# Changing Side Chains in a Nanobody Against a DUF2442 Domain-Containing Protein

The target is a DUF2442 domain-containing protein from Chromatiaceae.

Target sequence: MDWDVKEAHVLEHGCIYVKFADGLEGKVRFQPTAYRGVFAKLRDPAEFNKLMVNGYFVTWPGELDLAPDAMHEQIEQSGEWIIH

Starting nanobody sequence: QVQLVESGGGLVQAGGSLRLSCAASGFTVSGKWNHWYRQAPGKEREWVAAIDSGEGRTHYADSVKGRFTISRDNAKNTVYLQMNSLKPEDTAVYYCNVKVRESAYYHENYWGQGTQVTVSA

Structure prediction before any mutation:
């Protein structure tokens, strides 16, 4: 419940803003090393910019969903979630 | 072995109703993130509805809000999608989806085979 995402958008390639329904907000940052495996397509800024919020979670086409519970936890602790 | 099996699809006239079922085996639907997605011919698969873990809060795409209702019956290990006031644009293959956190960063997706819904004018 606390981790329902209300809003998210791209700030720049590799960085997104997120605001949760409980008012918590912060950033998700992709380090260059993160663009492998399921995240490999996001190395292309055009693909990264296709970010969406589906009801309560952040996603990209192909059902690449960030875990909103982990996101909320990391942002609550340090203001941002760094994806390695 | 995880398996999701959809049923209840078919041909219906505009304005009609259908109820889709997703029977799960190999895991419980309780405590999981259960979703419905759909894919129309020539289009990308799109998210339709979700019911969250535990408390059963529901979420809907704007295109279906007020017409579709997702629900879960834990005793039958089954997730439902009640579709009312159907429109031709609802024509698609409907997929049951379960998301499980098996990674530090993202959810793994488990999919059913899909069930066809066709809405005639």

Every structure and every binding effect described here was computed, not measured in a laboratory.

## 1. Positions 33 and 107

With W to Y at position 33 and H to F at position 107, counting straight along the chain, binding was predicted to come out stronger than for the parent sequence, here the starting nanobody. Position 33 lies in CDR1, where Y33 kept the contacts W33 had made with the target's W3 and Y56. Position 107 lies in CDR3. H107 had touched only the target's A67, whereas F107 also reached D65 and P68, and its backbone hydrogen-bonded with that of D65. A larger nonpolar surface at 107 may have helped, though the two changes were not separated. Both were carried forward.

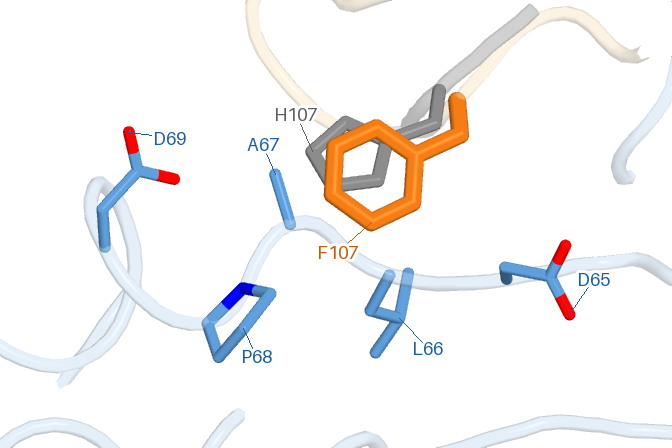
Close-up of H to F at position 107, with the old side chain in gray, the new one in orange and the target's D65, A67 and P68 among the residues in blue. The close-ups each come from a single predicted structure, whose polar contacts are dashed; the text follows the consensus of the predictions, so the two can differ.

## 2. Positions 57, 105, 106 and 109

In silico, the affinity of the variant with R to T at position 57, Y to H at position 105, Y to S at position 106 and N to H at position 109 declined relative to the parent sequence. In CDR2, R57 had formed a salt bridge with the target's D4 and bonded to the backbone of M1; T57 kept little of this. In CDR3, Y105 had packed on F39, W81 and I83, but H105 lost F39. Y106 had covered V38 and F39, and S106 touched nothing steadily. H109 exchanged a hydrogen bond to the backbone of E63 for packing on that residue. Losing aromatic surface over nonpolar target residues is a likely contributor. The parent sequence stayed as it was.

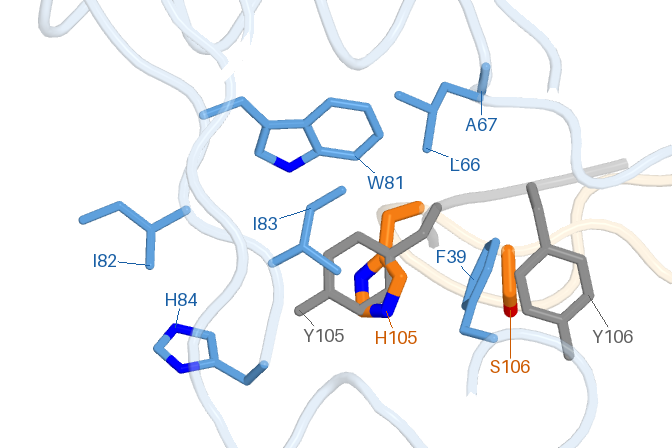
Close-up of Y to H at position 105 and Y to S at position 106, near the target's F39, W81 and I83.

## 3. Positions 33, 107 and 108

This variant carried Y to P at position 33, F to H at position 107 and E to I at position 108, and its predicted verdict was strongly destabilizing for binding. In the parent sequence, Y33 packed on the target's W3 and Y56, F107 lay against D65, A67 and P68, and E108, also in CDR3, had no steady partner. The model could not place this candidate reliably, so its new contacts cannot be read. P33 and H107 both gave up aromatic or nonpolar surface that had been in use, which may have mattered. None of the three changes was kept.

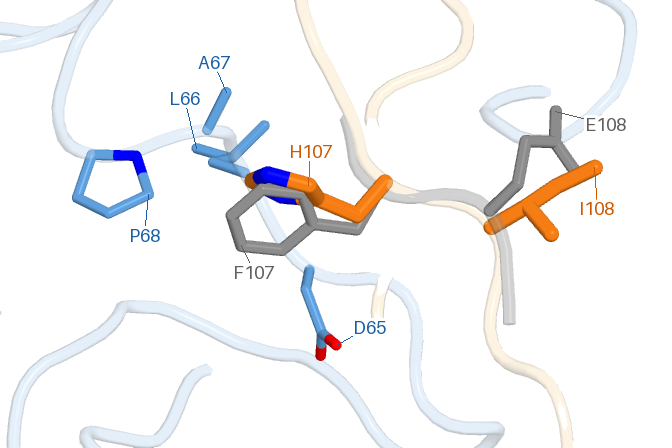
Close-up of F to H at position 107 and E to I at position 108, near the target's D65, A67 and P68.

## 4. Positions 33 and 101

With Y to N at position 33 and R to Y at position 101, binding was predicted to come out weaker than for the parent sequence. N33 had only a marginal touch on the target's Y56, and the contact with W3 was gone. In CDR3, R101 had formed a salt bridge with the target's D69; Y101 replaced it with a hydrogen bond to D69 and packing on A67. Nearby, H35 lost its hydrogen bond to Y56. The small polar N33 offers less surface than Y33, and Y101 lacks a positive charge to offer D69, so either change could have contributed. The parent sequence was retained.

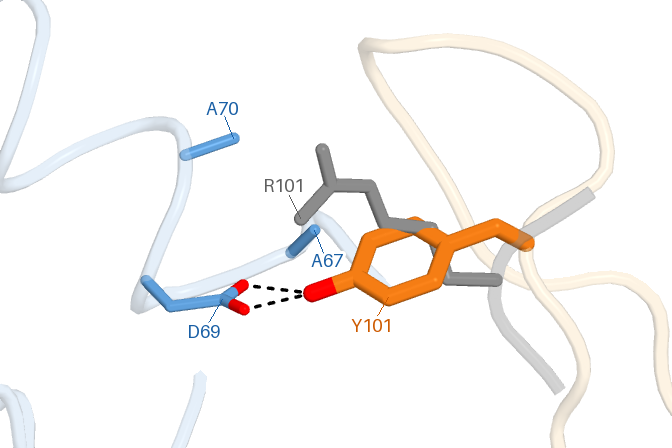
Close-up of R to Y at position 101, with the target's A67, D69 and A70.

## 5. Positions 35, 101 and 106

In silico, the affinity of the variant with H to M at position 35, R to A at position 101 and Y to K at position 106 declined steeply relative to the parent sequence. In CDR1, H35 had bonded to the target's Y56 and packed on Y56 and F57. In CDR3, R101 had paired with D69, while Y106 lay on V38 and F39. No dependable arrangement was predicted for the new side chains. Still, A101 cannot form a salt bridge, and K106 would put a charge where an aromatic ring had met nonpolar residues, two plausible sources of trouble. All three changes were dropped.

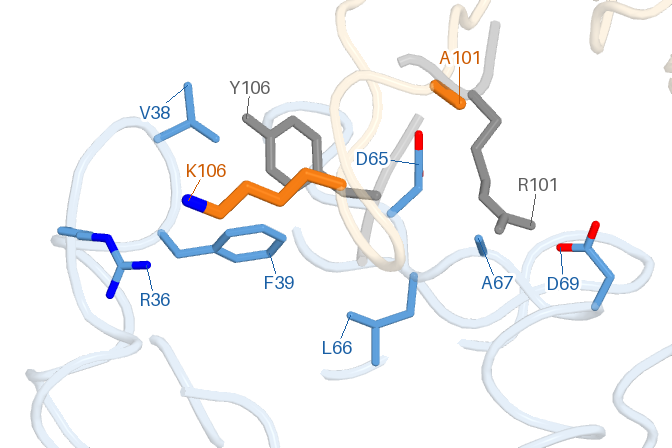
Close-up of Y to K at position 106 and R to A at position 101, near the target's V38, F39 and D69.

## 6. Positions 57, 104, 108 and 109

This variant carried R to T at position 57, A to Y at position 104, E to I at position 108 and N to D at position 109, and its predicted verdict was stabilizing for binding. T57 gave up the contacts with the target's M1 and D4. In CDR3, A104 had only grazed A70 and W81; Y104 packed on both and hydrogen-bonded to E73 and Q74. I108 gained faint contact with E63 and L64. D109 paired backbone to backbone with E63, although its negative charge sat close to D65. The whole pose shifted, moving Y33 from W3 and Y56 onto F57. Y104's added aromatic and polar contacts may explain much of the gain, but no single change was isolated. All four joined the parent sequence.

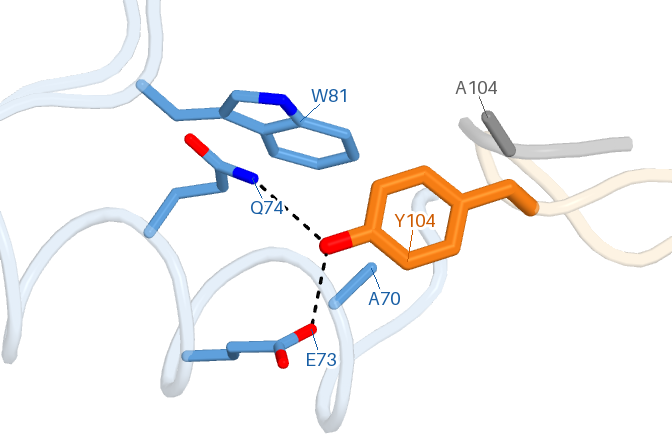
Close-up of A to Y at position 104, with the target's A70, E73, Q74 and W81.

## 7. Positions 33, 104, 107 and 109

With Y to W at position 33, Y to R at position 104, F to Y at position 107 and D to S at position 109, binding was predicted to come out weaker than for the parent sequence. W33 kept the target's F57 and added D4. Y107 held every contact of F107 and gained a hydrogen bond to D69. R104, however, only skimmed A70 and W81 and lost the hydrogen bonds to E73 and Q74, while S109 lost its backbone pairing with E63. The losses at 104 and 109 probably outweighed the gains at 33 and 107. The parent sequence did not change.

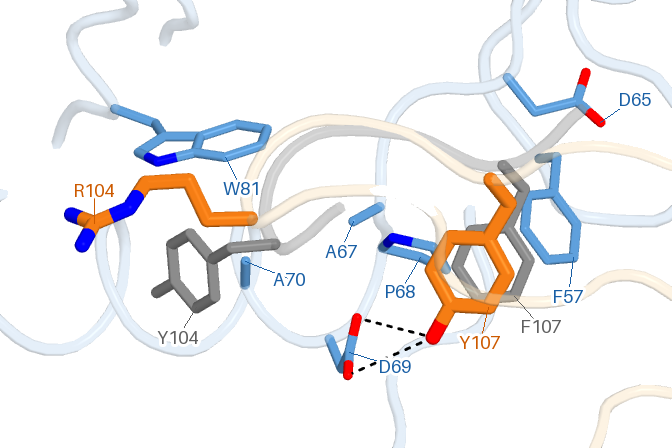
Close-up of F to Y at position 107 and Y to R at position 104, with the target's D69, A70 and W81 among the residues shown.

## 8. Positions 33, 99, 105 and 109

In silico, the affinity of the variant with Y to F at position 33, K to R at position 99, Y to R at position 105 and D to N at position 109 declined sharply relative to the parent sequence. F33 packed on the target's Y56 as well as F57. In CDR3, R99 kept the salt bridge that K99 had made with D65, and N109 bonded to the backbone of E63. R105 still packed on W81 and I83, but it lost F39 and came close to the target's R36. Like charges repel, so R105 is a reasonable suspect, though not a proven one. None of these changes was carried forward.

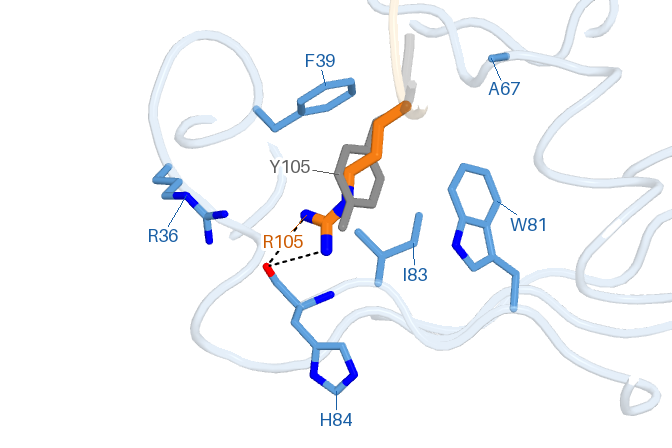
Close-up of Y to R at position 105, with the target's R36, F39, W81 and I83.

## 9. Positions 52, 104 and 106

This variant carried D to F at position 52, Y to L at position 104 and Y to W at position 106, and its predicted verdict was strongly destabilizing for binding. In CDR2, F52 packed on the target's W3 in addition to M1, which D52 already touched. L104 made only slight contact with A70 and W81 and lost the hydrogen bonds to E73 and Q74. W106 kept F39 but lost V38 and L64. The pose shifted too, and H35 regained its hydrogen bond to Y56. L104 is nonpolar and cannot replace Y104's hydrogen bonds, which may account for part of the drop. The parent sequence stood.

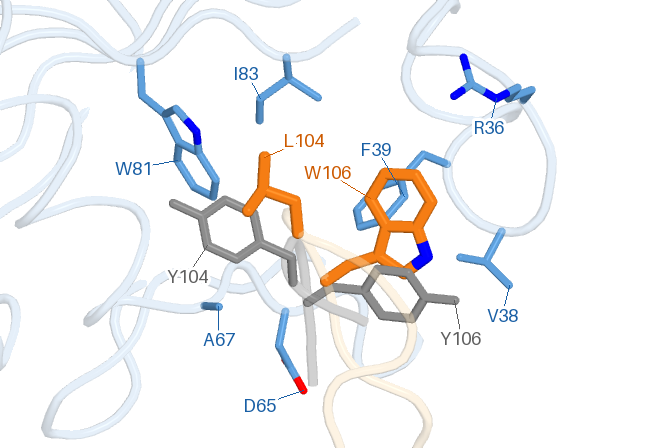
Close-up of Y to W at position 106 and Y to L at position 104, near the target's V38, F39 and W81.

## 10. Positions 99 and 107

With K to R at position 99 and F to I at position 107, binding was predicted to come out much weaker than for the parent sequence. K99 had formed a salt bridge with the target's D65 and packed on F57. F107 had packed on F57, A67 and P68, with its backbone bonded to that of D65. The predicted placement was too uncertain to show what replaced these contacts. R99 keeps the positive charge, whereas I107 loses the aromatic ring, so position 107 is the likelier weak point. Neither change was kept.

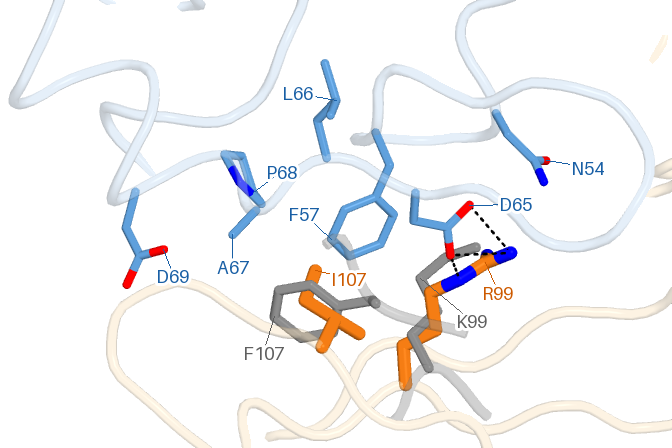
Close-up of F to I at position 107 and K to R at position 99, near the target's F57, D65, A67 and P68.

## 11. Positions 32, 104, 107 and 109

In silico, the affinity of the variant with K to Q at position 32, Y to R at position 104, F to H at position 107 and D to S at position 109 fell far below that of the parent sequence. K32, in CDR1, had no steady contact with the target. The other three positions did: Y104 with A70, E73, Q74 and W81; F107 with F57, D65, A67 and P68; and D109 with E63. No trustworthy pose emerged, so the fate of these contacts is unknown. Replacing two aromatic residues that were in use with more polar ones may have been costly. The parent sequence was unchanged.

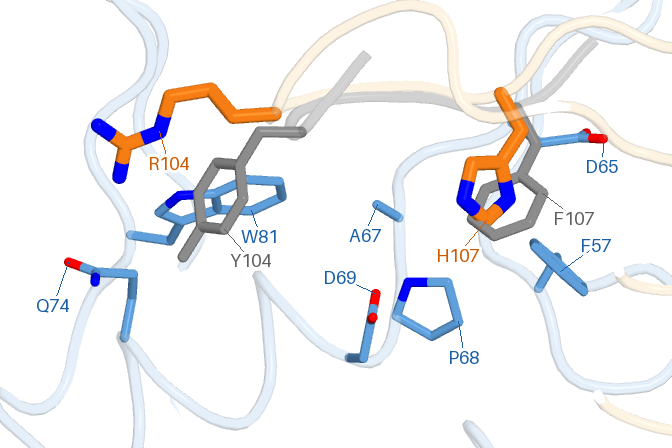
Close-up of F to H at position 107 and Y to R at position 104, with the target's F57, A67, P68 and W81 among the residues shown.

## 12. Positions 101, 104, 108 and 109

This variant carried R to K at position 101, Y to K at position 104, I to N at position 108 and D to N at position 109, and its predicted verdict was strongly destabilizing for binding. K101 preserved the salt bridge with the target's D69 and also packed on A67. N109 hydrogen-bonded to D65 and to the backbone of E63. K104, by contrast, barely met A70 and W81 and lost E73 and Q74, and N108 lost the faint contacts of I108. The loss of Y104's aromatic ring is the clearest deficit, though the changes came together. All four were set aside.

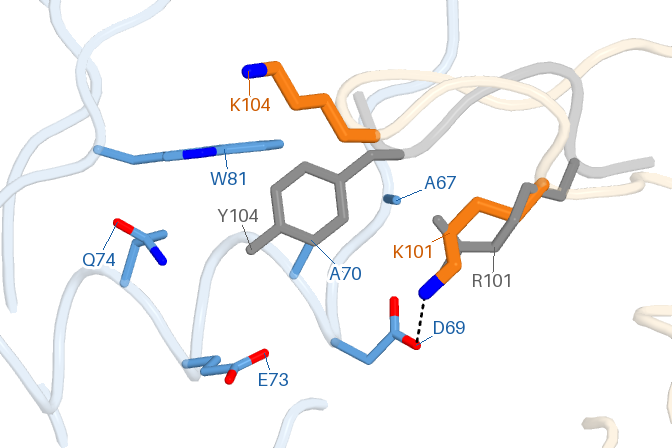
Close-up of Y to K at position 104 and R to K at position 101, with the target's D69, A70, E73, Q74 and W81.

## 13. Positions 31, 55 and 100

With G to S at position 31, E to G at position 55 and V to I at position 100, binding was predicted to come out about equal to the parent sequence. These positions lie in CDR1, CDR2 and CDR3 respectively, and none had a steady target contact before or after. Small changes away from the interface would be expected to have little direct effect. The parent sequence was left as it was.

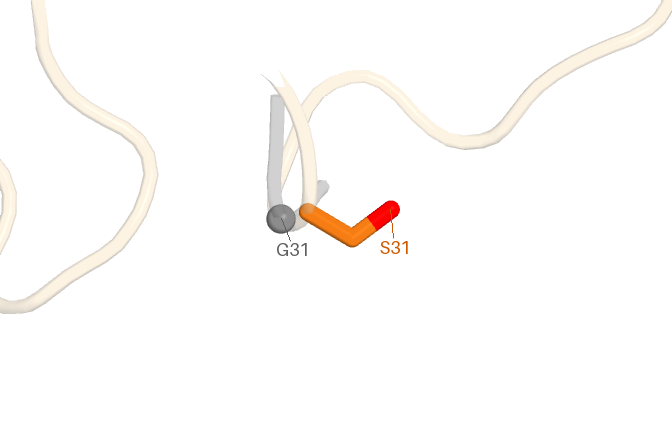
Close-up of G to S at position 31, where no target residue is close enough to be drawn.

## 14. Positions 35, 106, 107 and 108

In silico, the affinity of the variant with H to G at position 35, Y to F at position 106, F to E at position 107 and I to F at position 108 declined severely relative to the parent sequence. H35 had packed on the target's G55 and F57, Y106 on V38, F39 and L64, and F107 on F57, A67 and P68. The new arrangement could not be predicted with confidence. E107 would put a negative charge near the target's D65, and G35 has no side chain to pack with; both are possible causes. The parent sequence was kept.

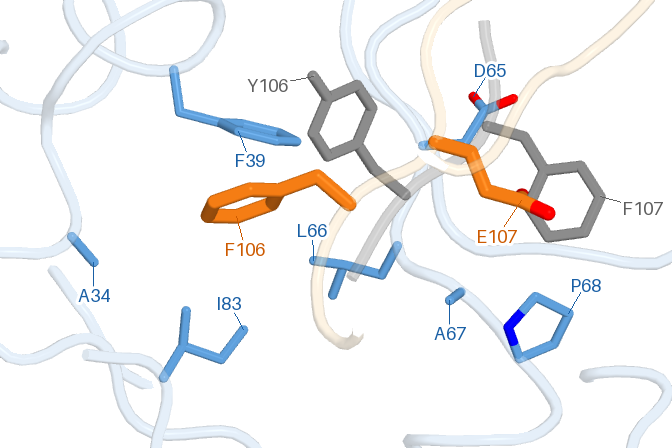
Close-up of F to E at position 107 and Y to F at position 106, near the target's F39, D65, A67 and P68.

## 15. Positions 104, 107 and 109

This variant carried Y to E at position 104, F to M at position 107 and D to E at position 109, and its predicted verdict was strongly destabilizing for binding. M107 held the contacts of F107, including the backbone hydrogen bond with the target's D65. E104 kept only weak contact with A70 and W81, without the bonds to E73 and Q74. E109 packed on E63 but lost the backbone pairing, and it sat close to both E63 and D65. More negative charge beside an acidic stretch of the target probably hurt. No change was adopted.

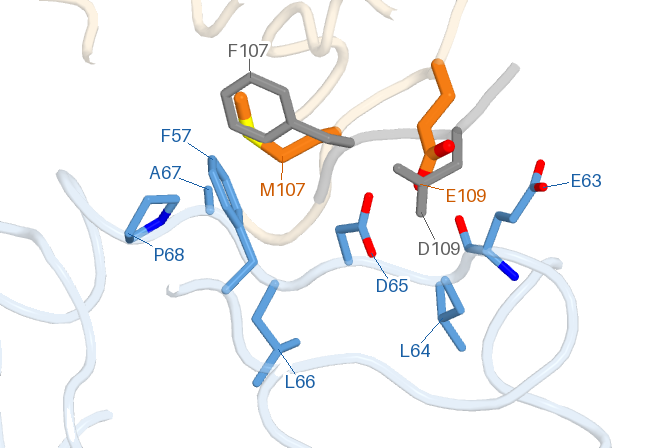
Close-up of F to M at position 107 and D to E at position 109, with the target's E63, D65, A67 and P68.

## 16. Positions 53, 55 and 100

With S to P at position 53, E to G at position 55 and V to I at position 100, binding was predicted to come out stronger than for the parent sequence. Positions 53 and 55 are in CDR2 and position 100 is in CDR3; none had a steady target contact in either version, so the contacts do not explain the gain. G55 and I100 had already appeared together with S31, with no clear effect. That makes P53 a candidate for the difference, but the absence of S31 could also matter. All three changes entered the parent sequence.

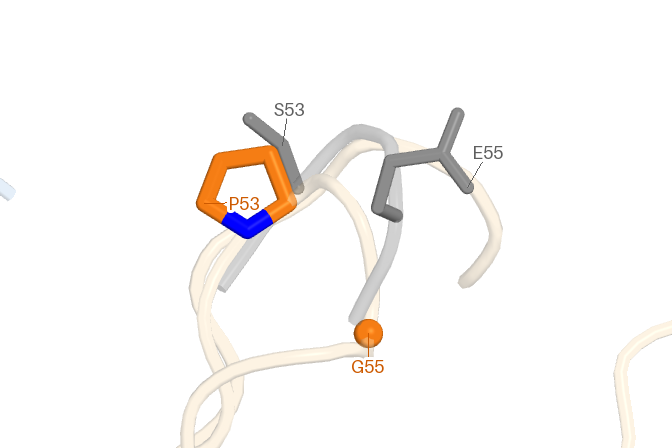
Close-up of S to P at position 53 and E to G at position 55, where no target residue is close enough to be drawn.

## 17. Positions 104, 107 and 109

In silico, the affinity of the variant with Y to R at position 104, F to L at position 107 and D to S at position 109 declined heavily relative to the parent sequence. R104 again made only weak contact with the target's A70 and W81, without the hydrogen bonds to E73 and Q74. L107 kept its backbone bond with D65 and packing on A67, but lost F57 and P68. S109 gave up the backbone pairing with E63. Less aromatic surface at 104 and 107 is a plausible reason. The changes were not kept.

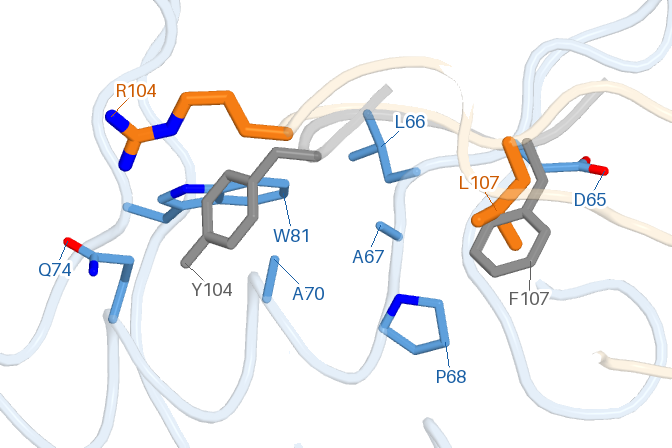
Close-up of F to L at position 107 and Y to R at position 104, near the target's D65, A67, P68 and W81.

## The best candidate

The candidate from trial 16 remained the best overall, with predicted binding far stronger than that of the starting nanobody. It carries Y33, P53, G55, T57, I100, Y104, F107, I108 and D109.

Final nanobody sequence: QVQLVESGGGLVQAGGSLRLSCAASGFTVSGKYNHWYRQAPGKEREWVAAIDPGGGTTHYADSVKGRFTISRDNAKNTVYLQMNSLKPEDTAVYYCNVKIRESYYYFIDYWGQGTQVTVSA

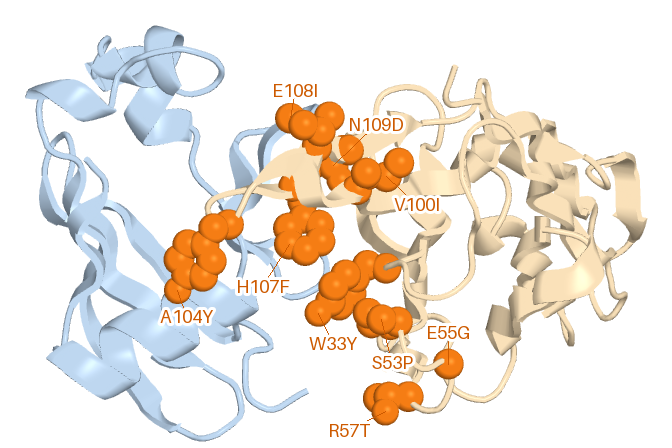
The whole final complex, with the target in pale blue, the binder in pale orange and the side chains that differ from the start as orange spheres.

## What this target wants from a binder

The predictions favor a CDR3 rich in aromatic residues, set against the target's nonpolar surface. Y104 suits the spot formed by A70, W81, E73 and Q74, where it can both pack and hydrogen-bond; candidates with R, L, K or E there all fared worse, though always alongside other changes. F107 is favored over F57, A67 and P68. H, I, E, M and L appeared there only in candidates predicted to be much weaker, while Y kept the contacts in a less severe loss. Y105 and Y106 cover F39 and its neighbors, and no replacement tried at either position was in a winning set.

Positive charge is favored opposite the target's acids: K99 beside D65 and R101 beside D69. Charge alone was not enough, since candidates with R99 or K101 kept these salt bridges and still lost, with other changes present. The salt bridge from R57 to D4 seems dispensable, as T57 was part of a winning set.

In CDR1, Y33 is the favored choice, and H35 is best left alone on present evidence. D109 belongs to the best candidate despite sitting near D65, perhaps because its backbone pairs with E63; the longer E109 lost that pairing. Extra negative charge near E63 and D65, and positive charge near R36, are best avoided. Finally, P53 shows that a position without target contacts may still matter, for reasons the model does not reveal.